# An antibody Fv against N(4)-acetylcytidine amidohydrolase

Target, a bacterial N(4)-acetylcytidine amidohydrolase: MSQSEITFFQRFEADILLGKKTITIRDESEKDYVPNSVVQVSTYEEGRWFCELKIQSVNAIKFSELSDFHATQENMTLSELKDIIQDIYPNIEKLYVISYEFIG

Starting Fv: VH: EVQLVESGGGLVQPGGSLRLSCAASGFTFRRNFMNWVRQAPGKGLEWVGEIEPRIMGLTTHYAESVKGRFTISRDDSKNSLYLQMNSLKTEDTAVYYCARLETIKENKKMKYLGFDPWGQGTTVTVSS VL: DIVMTQTPLSLSVTPGQPASISCKSSQSLLNDFGNTQLNWVLQKPGQSPQRLIYEASSRASGVPDRFSGSGSGTDFTLKISRVEAEDVGVYYCMQSLELYTFGQGTKLEIK

Folding the sequences together gives this model.
């Protein structure tokens, strides 16, 4: 089943709305987004809707393959990105890079 | 077993400082909102402040009565929560509890289960 | 700030009889997920507070089924169907929608 909703921690809202954060990196449970679909975006903490995103791509990646390219698209350093991912997903090896465009 | 243990209470003069600690065990401390709640002698419960998990930005929030005087911090490597209390006043006299805001992830959404556990409390007396 | 008002502030109950405590909030406690951010907390004499009810009506683990919470919006009730001696203490409602605010507490005594 494709998903039509996605949540982000509230701290990331501003960067998404400004186009500074253009990817999200998720585990296998959230891999089933469909390119060119529109998703409704809410905060993880409170459920407040704040925008729509158009999904561009979903690509598998190993944790070891995260690079400055991904960190720039997340608007953070590579060290910060890896720390956040390990905090969310301890000992994770396989991830999915979901690329998107803010549309409103 | 999920447990919180406060320490560091004592007698202090007005204008003084005190640092409380809260040691956590039996749960994933780094993922939890942590809170301080106090109870003045013979009075009800009063929320003091909260610190977020690091993943959410480590943001702190304070009751108006303590803003600018109290600072909450955490050390996730030691499973410890701290309350630094400066410029203490007699009205800060209370038993101070730490409490975990229990949360679960349900269908990709956060759900809030209230404060559990609470610590046993540590007593702060501010008196001249 | 959300104001929480409890009534009564003191309650004296014969063992085996029901008890009812009211809690009113100055605004709705419903979050954007549709969950009500109202909690009930008990402090028994000489003890730390303990969780009883979360999300207005969900009993915490280990809480006897004689305790029930109800209400929505701004009006909430905690009921004890048959009060027992161990139920003595101070009951607090607490909102958790915008930070945290406790009611004044309701002292339950056995008469």
């Amino acid at each position: 089943m494709s998903q039509s909703e996605i949540t982000f921690f509230q701290r990331f809202e501003a960067d998404i709305l400004l186009g500074k954060k253009t990817i999200t990196i998720r585990d296998e449970s959230e891999k089933d987004y469909v390119p060119n679909s529109v998703v409704q975006v809410s905060t993880y903490e409170e459920g407040r809707w704040f925008c729509e995103l158009k999904i561009q791509s979903v690509n598998a990646i190993k944790f070891s393959e995260l690079s400055d390219f991904h960190a720039t698209q997340e608007n953070m350093t590579l060290s910060e990105l890896k720390d956040i991912i390990q905090d969310i997903y301890p000992n994770i090896e396989k991830l999915y890079v979901i690329s998107y465009e803010f549309i409103g | 077993e999920v447990q919180l243990v406060e320490s560091g209470g004592g007698l202090v003069q007005p204008g003084g400082s005190l640092r409380l600690s809260c040691a956590a065990s039996g749960f994933t401390f780094r993922r939890n909102f942590m809170n301080w709640v106090r109870q003045a002698p013979g009075k009800g419960l009063e929320w003091v402040g909260e610190i977020e998990p690091r993943i959410m930005g480590l943001t702190t929030h304070y009751a108006e009565s303590v803003k600018g005087r109290f600072t909450i911090s955490r050390d996730d490597s030691k499973n410890s929560l701290y309350l630094q209390m400066n410029s203490l006043k007699t009205e800060d006299t209370a038993v101070y509890y730490c409490a975990r805001l229990e949360t679960i992830k349900e269908n990709k959404k956060m759900k809030y289960l209230g404060f559990d556990p609470w610590g046993q409390g540590t007593t702060v007396t501010v008196s001249s | 700030d959300i104001v929480m008002t409890q009534t009564p502030l003191s309650l004296s109950v014969t063992p085996g009889q029901p008890a009812s405590i009211s809690c009113k909030s100055s605004q709705s406690l419903l979050n954007d997920f549709g969950n009500t951010q109202l909690n009930w907390v008990l402090q028994k004499p000489g003890q730390s507070p303990q969780r009883l009810i979360y999300e207005a009506s969900s009993r915490a683990s280990g809480v006897p089924d004689r305790f029930s919470g109800s209400g929505s919006g701004t009006d909430f009730t905690l009921k004890i169907s048959r009060v027992e001696a161990e139920d003595v203490g101070v009951y607090y409602c607490m909102q958790s929608l915008e930070l945290y605010t406790f009611g004044q507490g309701t002292k339950l005594e056995i008469k």

The site on the target ran from a helix bearing I84, D87 and I88, across T7, F9 and R11, to the acidic Y44–G47 loop, with E30 nearby. Heavy-chain CDR-H1 and CDR-H2 met the helix, while CDR-H2, CDR-H3 and light-chain CDR-L1 gathered around the loop. Numbering is sequential along each chain.

All structures and changes in binding came from computation, not experiment. Each mutant was compared with the template, the best design up to that point.

## CDR-H2 and the surface around target F9 and R11

The first mutant paired heavy-chain I55K and K109I. I55 had rested against target F9, I84 and I88, its backbone hydrogen-bonded to R11, while K109 only grazed target Y44. Predicted binding was greatly reduced, and the complex could not be modelled reliably. A charge on that hydrophobic patch was a likely cause, though the swaps were not separated.

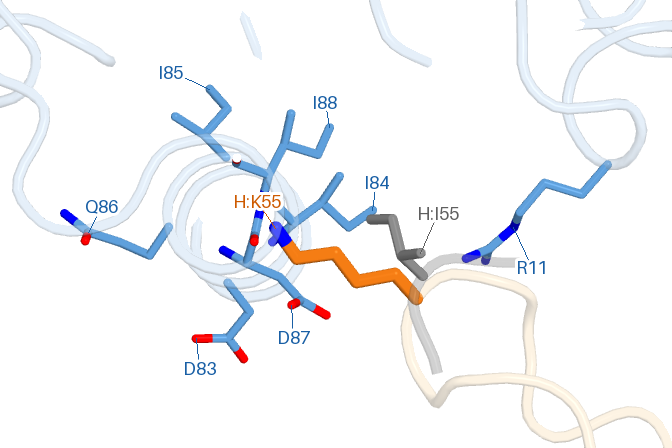
Heavy-chain I55K, laid onto the template's pose, near target R11, I84, D87 and I88 (old side chain gray, new one orange, target residues blue). The close-ups each come from a single predicted structure, whose polar contacts are dashed; the text follows the consensus of the predictions, so the two can differ.

Next came heavy-chain M56N with G57E. M56 had lain against target F9, Y44 and E45, and G57 had just brushed target R11. The pair was predicted to impair binding severely, leaving no trustworthy structure. Short, polar asparagine may have been a poor partner for the aromatic rings, but either swap could have been responsible.

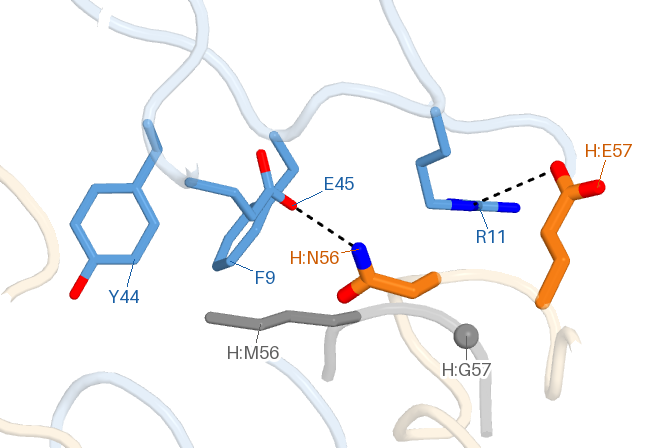
Heavy-chain M56N and G57E with target F9, R11, Y44 and E45.

Heavy-chain G57E was then made alone, changing only the glycine beside target R11. Predicted affinity again decreased sharply, with no dependable placement of the antibody. This swap could therefore account for the previous loss by itself. Despite the nearby positive charge, glutamate perhaps lacked room or disturbed a turn that needed glycine.

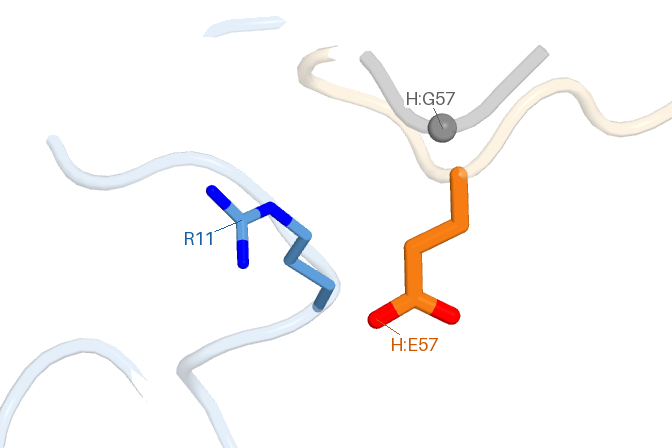
Heavy-chain G57E beside target R11.

## Around the target's Y44–G47 loop

Heavy-chain K105M replaced a CDR-H3 lysine that leaned on target Y44. Predicted binding was essentially unchanged, and the template stayed. Methionine kept the contact, although heavy-chain I55 and K108 lost their backbone hydrogen bonds to the target. The lysine's charge seemed to matter little.

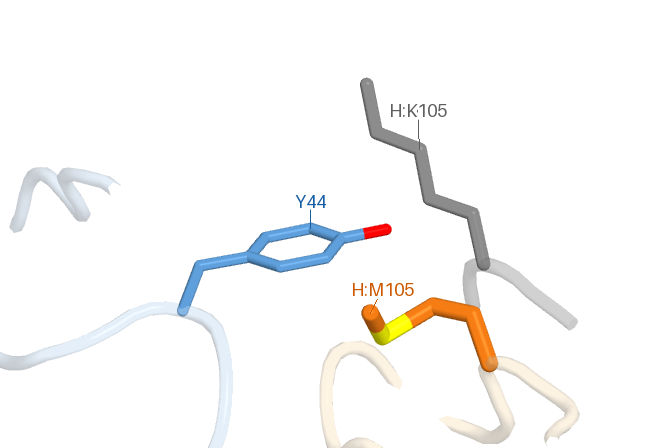
Heavy-chain K105M beside target Y44.

Heavy-chain K105F offered the same target tyrosine an aromatic neighbour. This was expected neither to help nor to hurt, so lysine remained. Phenylalanine also touched target Y44, while heavy-chain I55 lost contact with target R11, I84 and I88. All three side chains apparently supplied enough hydrocarbon for the tyrosine.

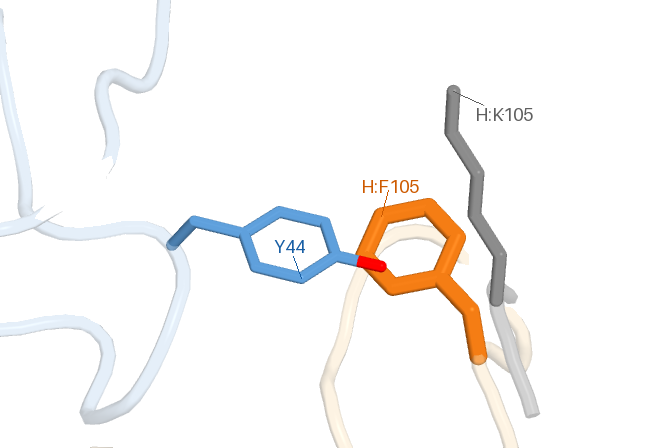
Heavy-chain K105F beside target Y44.

Light-chain D32G removed a side chain that lay against target G47 and R48, at a position sharing a backbone hydrogen bond with target E46. The swap was predicted to improve binding and entered the template. Glycine kept that bond and shed the packing, and heavy-chain I55 slipped off target I84 and I88. Losing bulk, or a negative charge beside an acidic loop, may have eased the backbone pairing.

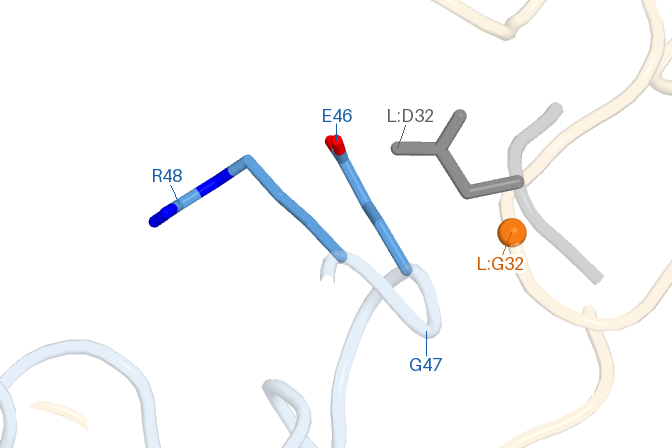
Light-chain D32G with target E46, G47 and R48.

Heavy-chain M110Y changed the CDR-H3 methionine that covered target Y44 and E45. Predicted affinity decreased steeply. No reliable complex emerged, but a rigid ring probably could not fit where the flexible methionine had.

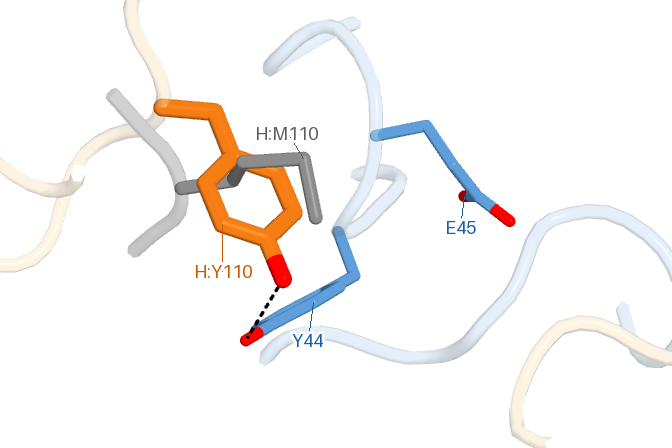
Heavy-chain M110Y with target Y44 and E45.

## Contacts at target T7, F9 and Y44

Heavy-chain I55V and M56Y came together. In this template I55 touched target F9 and D87, and M56 spanned target F9, Y44 and E45. Predicted binding was reduced. Valine added contacts with target I84 and I88 and tyrosine kept methionine's partners, but light-chain F33 lost target Y44 and heavy-chain K108 lost target E30. The bulky tyrosine may have shifted neighbouring loops, though its effect was not isolated.

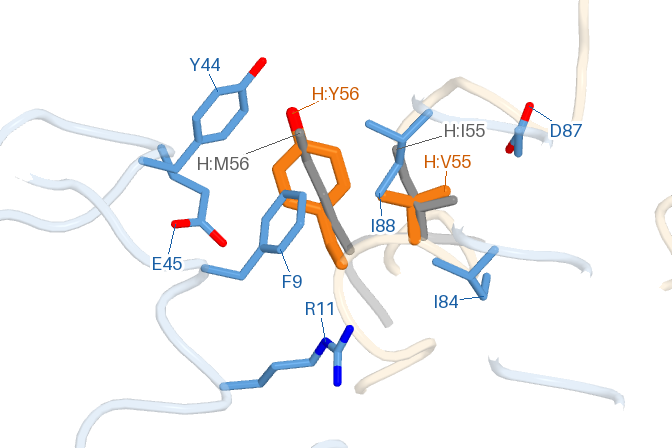
Heavy-chain I55V and M56Y with target F9, R11, Y44, E45, I84, D87 and I88.

Light-chain F33L replaced a ring that contacted target T7, Y44, E46 and G47. The swap was expected to reduce affinity. Leucine held on to target E46 and G47 and made a backbone hydrogen bond with E46, but no longer reached T7 or Y44. Bridging the target's strand and loop probably took the broader ring.

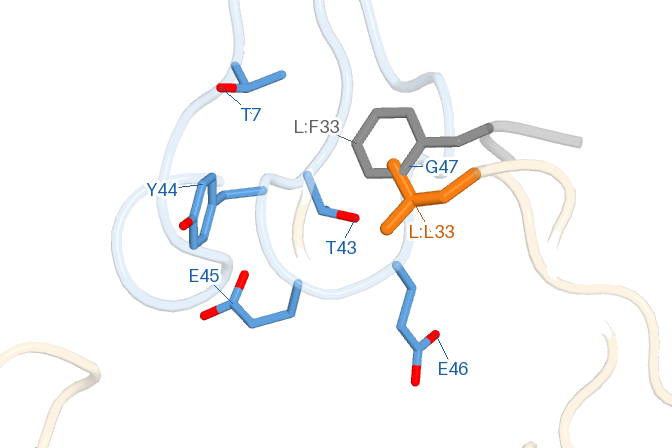
Light-chain F33L with target T7, Y44, E46 and G47.

Another mutant combined heavy-chain I55V with K108N. I55 sat on target F9 and D87, while K108 lay against target S29 and E30 and hydrogen-bonded to the S29 backbone. Predicted affinity increased substantially, and both swaps joined the template. Valine kept the backbone bond to target R11 and added contact with I88. Asparagine gave up target S29, stayed against E30 and bonded to T7 through its own backbone. Shorter side chains may have let both loops seat better, but neither swap could be credited alone.

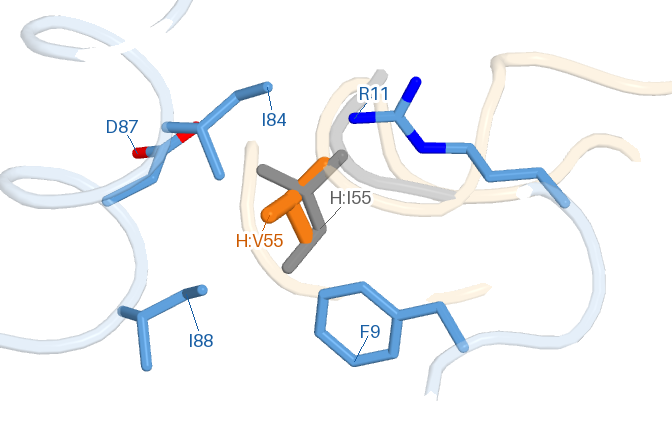
Heavy-chain I55V with target F9, R11, I84, D87 and I88.

## CDR-L1 and the target's acidic loop

Heavy-chain M110L was paired with light-chain F33E. M110 had covered target Y44 and E45 and shared a backbone hydrogen bond with Y44, while F33 bridged target T7 and the loop. Together they were expected to hurt binding badly, and no credible structure resulted. Glutamate plausibly was repelled by target E45 and E46, and branched leucine may also have fitted poorly.

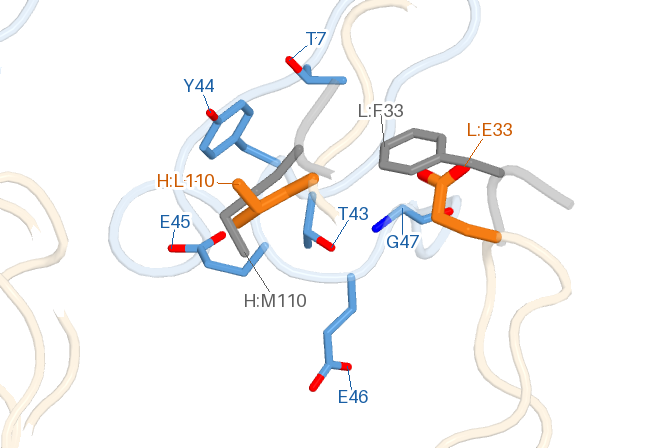
Light-chain F33E and heavy-chain M110L with target T7 and T43–G47.

Light-chain G32Y put a large side chain where glycine had made only its backbone bond to target E46. It was predicted to impair binding. Tyrosine kept the bond and lay across target E46, G47 and R48, but light-chain F33 lost target T7, and heavy-chain K109 lost the salt bridge it had by then formed with target E5. Both aspartate and tyrosine touched more than glycine yet fared worse, suggesting that small size or backbone freedom mattered beyond charge.

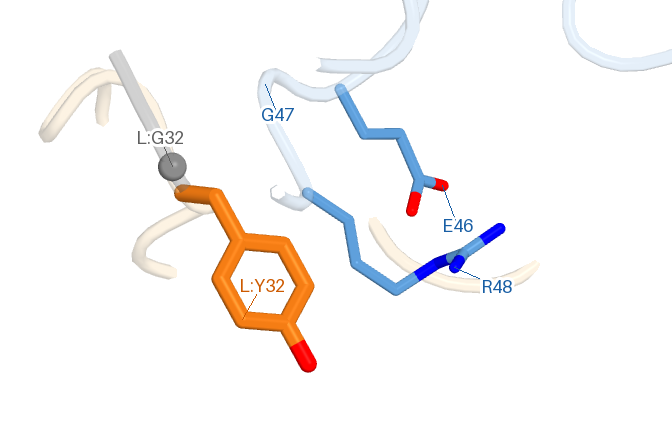
Light-chain G32Y with target E46, G47 and R48.

## The heavy-chain loops along target E5–F9

Heavy-chain V55I and N108I altered the valine on target F9, D87 and I88 and the asparagine on target E30. Predicted affinity decreased. Position 55 kept its partners, whereas I108 left target E30 for E5, I6 and T7. Heavy-chain K109 lost its salt bridge to target E5, although heavy-chain K105 gained one to target E30. A hydrophobic residue at 108 may have pulled CDR-H3 out of place, but the extra bulk at 55 could also have contributed.

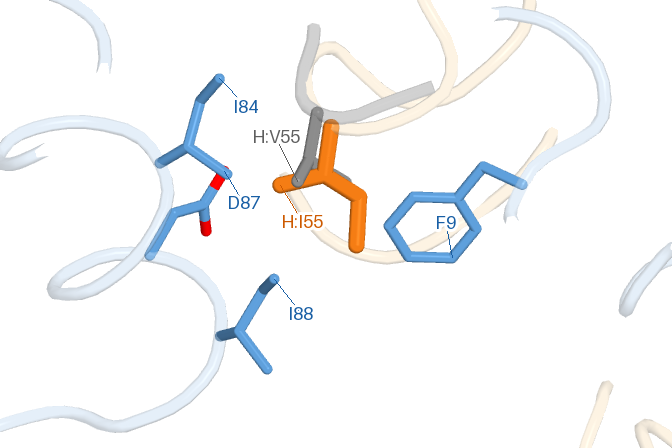
Heavy-chain V55I with target F9, I84, D87 and I88.

Heavy-chain K109Y and M110H replaced the lysine paired with target E5 and the methionine over target Y44 and E45. Predicted binding was much reduced. Tyrosine found no lasting partner, and histidine hydrogen-bonded to target Y44 but lost E45 and the backbone pairing. Heavy-chain K105 and N108 also came away from target Y44 and E30, respectively, so the pair seemed to loosen much of CDR-H3.

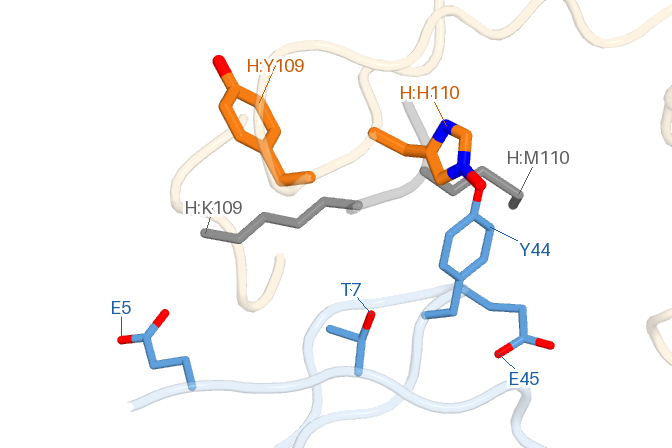
Heavy-chain K109Y and M110H with target E5, T7, Y44 and E45.

Heavy-chain N108H came with Y112M. N108 had touched target E30 and bonded through its backbone to T7, while Y112 hydrogen-bonded to the backbone of target E45. The pair was expected to enhance affinity and was carried into the template. Histidine kept asparagine's contacts, and methionine only skimmed target E45. The contacts did not explain the gain, though the tyrosine's hydrogen bond appeared dispensable here.

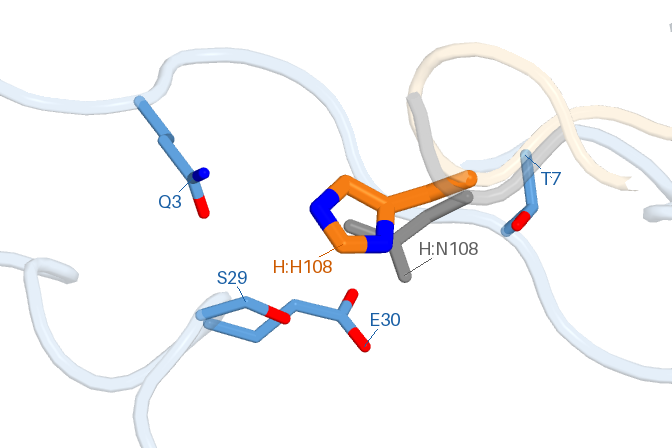
Heavy-chain N108H with target Q3, T7, S29 and E30.

Heavy-chain M56V shortened the residue lying against target F9 and Y44. This swap was predicted to impair binding. Valine touched only target F9, presumably being too short to span both rings.

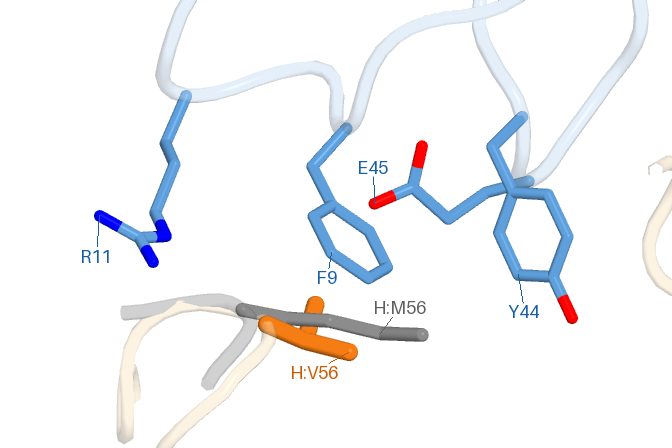
Heavy-chain M56V with target F9, R11, Y44 and E45.

## The whole interface

The best design carried heavy-chain I55V, K108H and Y112M with light-chain D32G. Its predicted binding was greatly improved over the start, and its interface was modelled with confidence.

Final Fv: VH: EVQLVESGGGLVQPGGSLRLSCAASGFTFRRNFMNWVRQAPGKGLEWVGEIEPRVMGLTTHYAESVKGRFTISRDDSKNSLYLQMNSLKTEDTAVYYCARLETIKENHKMKMLGFDPWGQGTTVTVSS VL: DIVMTQTPLSLSVTPGQPASISCKSSQSLLNGFGNTQLNWVLQKPGQSPQRLIYEASSRASGVPDRFSGSGSGTDFTLKISRVEAEDVGVYYCMQSLELYTFGQGTKLEIK

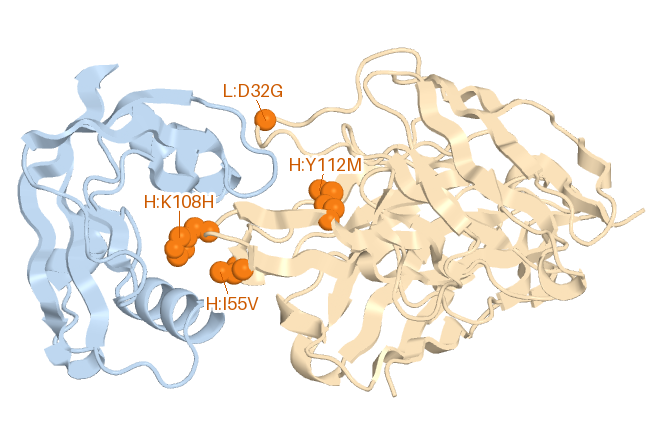
The final complex, with the target pale blue, the binder pale orange and side chains that differ from the start as orange spheres.

The predictions favored closely fitted hydrophobic side chains around target F9 and Y44: a compact aliphatic residue at heavy-chain 55, flexible methionines at heavy-chain 56 and 110, and phenylalanine at light-chain 33. Glycine was preferred at heavy-chain 57 and light-chain 32, whereas heavy-chain 105 accepted lysine, methionine or phenylalanine.

Around this core, the favored design made backbone hydrogen bonds to target T7, R11, Y44 and E46, with salt bridges from heavy-chain R30 and R31 to target D87 and from heavy-chain K109 to target E5. A medium-sized polar residue seemed to suit heavy-chain 108, though positions 55, 108, 109 and 112 were only ever changed in double mutants.

The predictions argued against glutamate at heavy-chain 57, tyrosine at heavy-chain 110 or light-chain 32, and shorter side chains at heavy-chain 56 or light-chain 33. Less directly, they also disfavored charge at heavy-chain 55 or light-chain 33.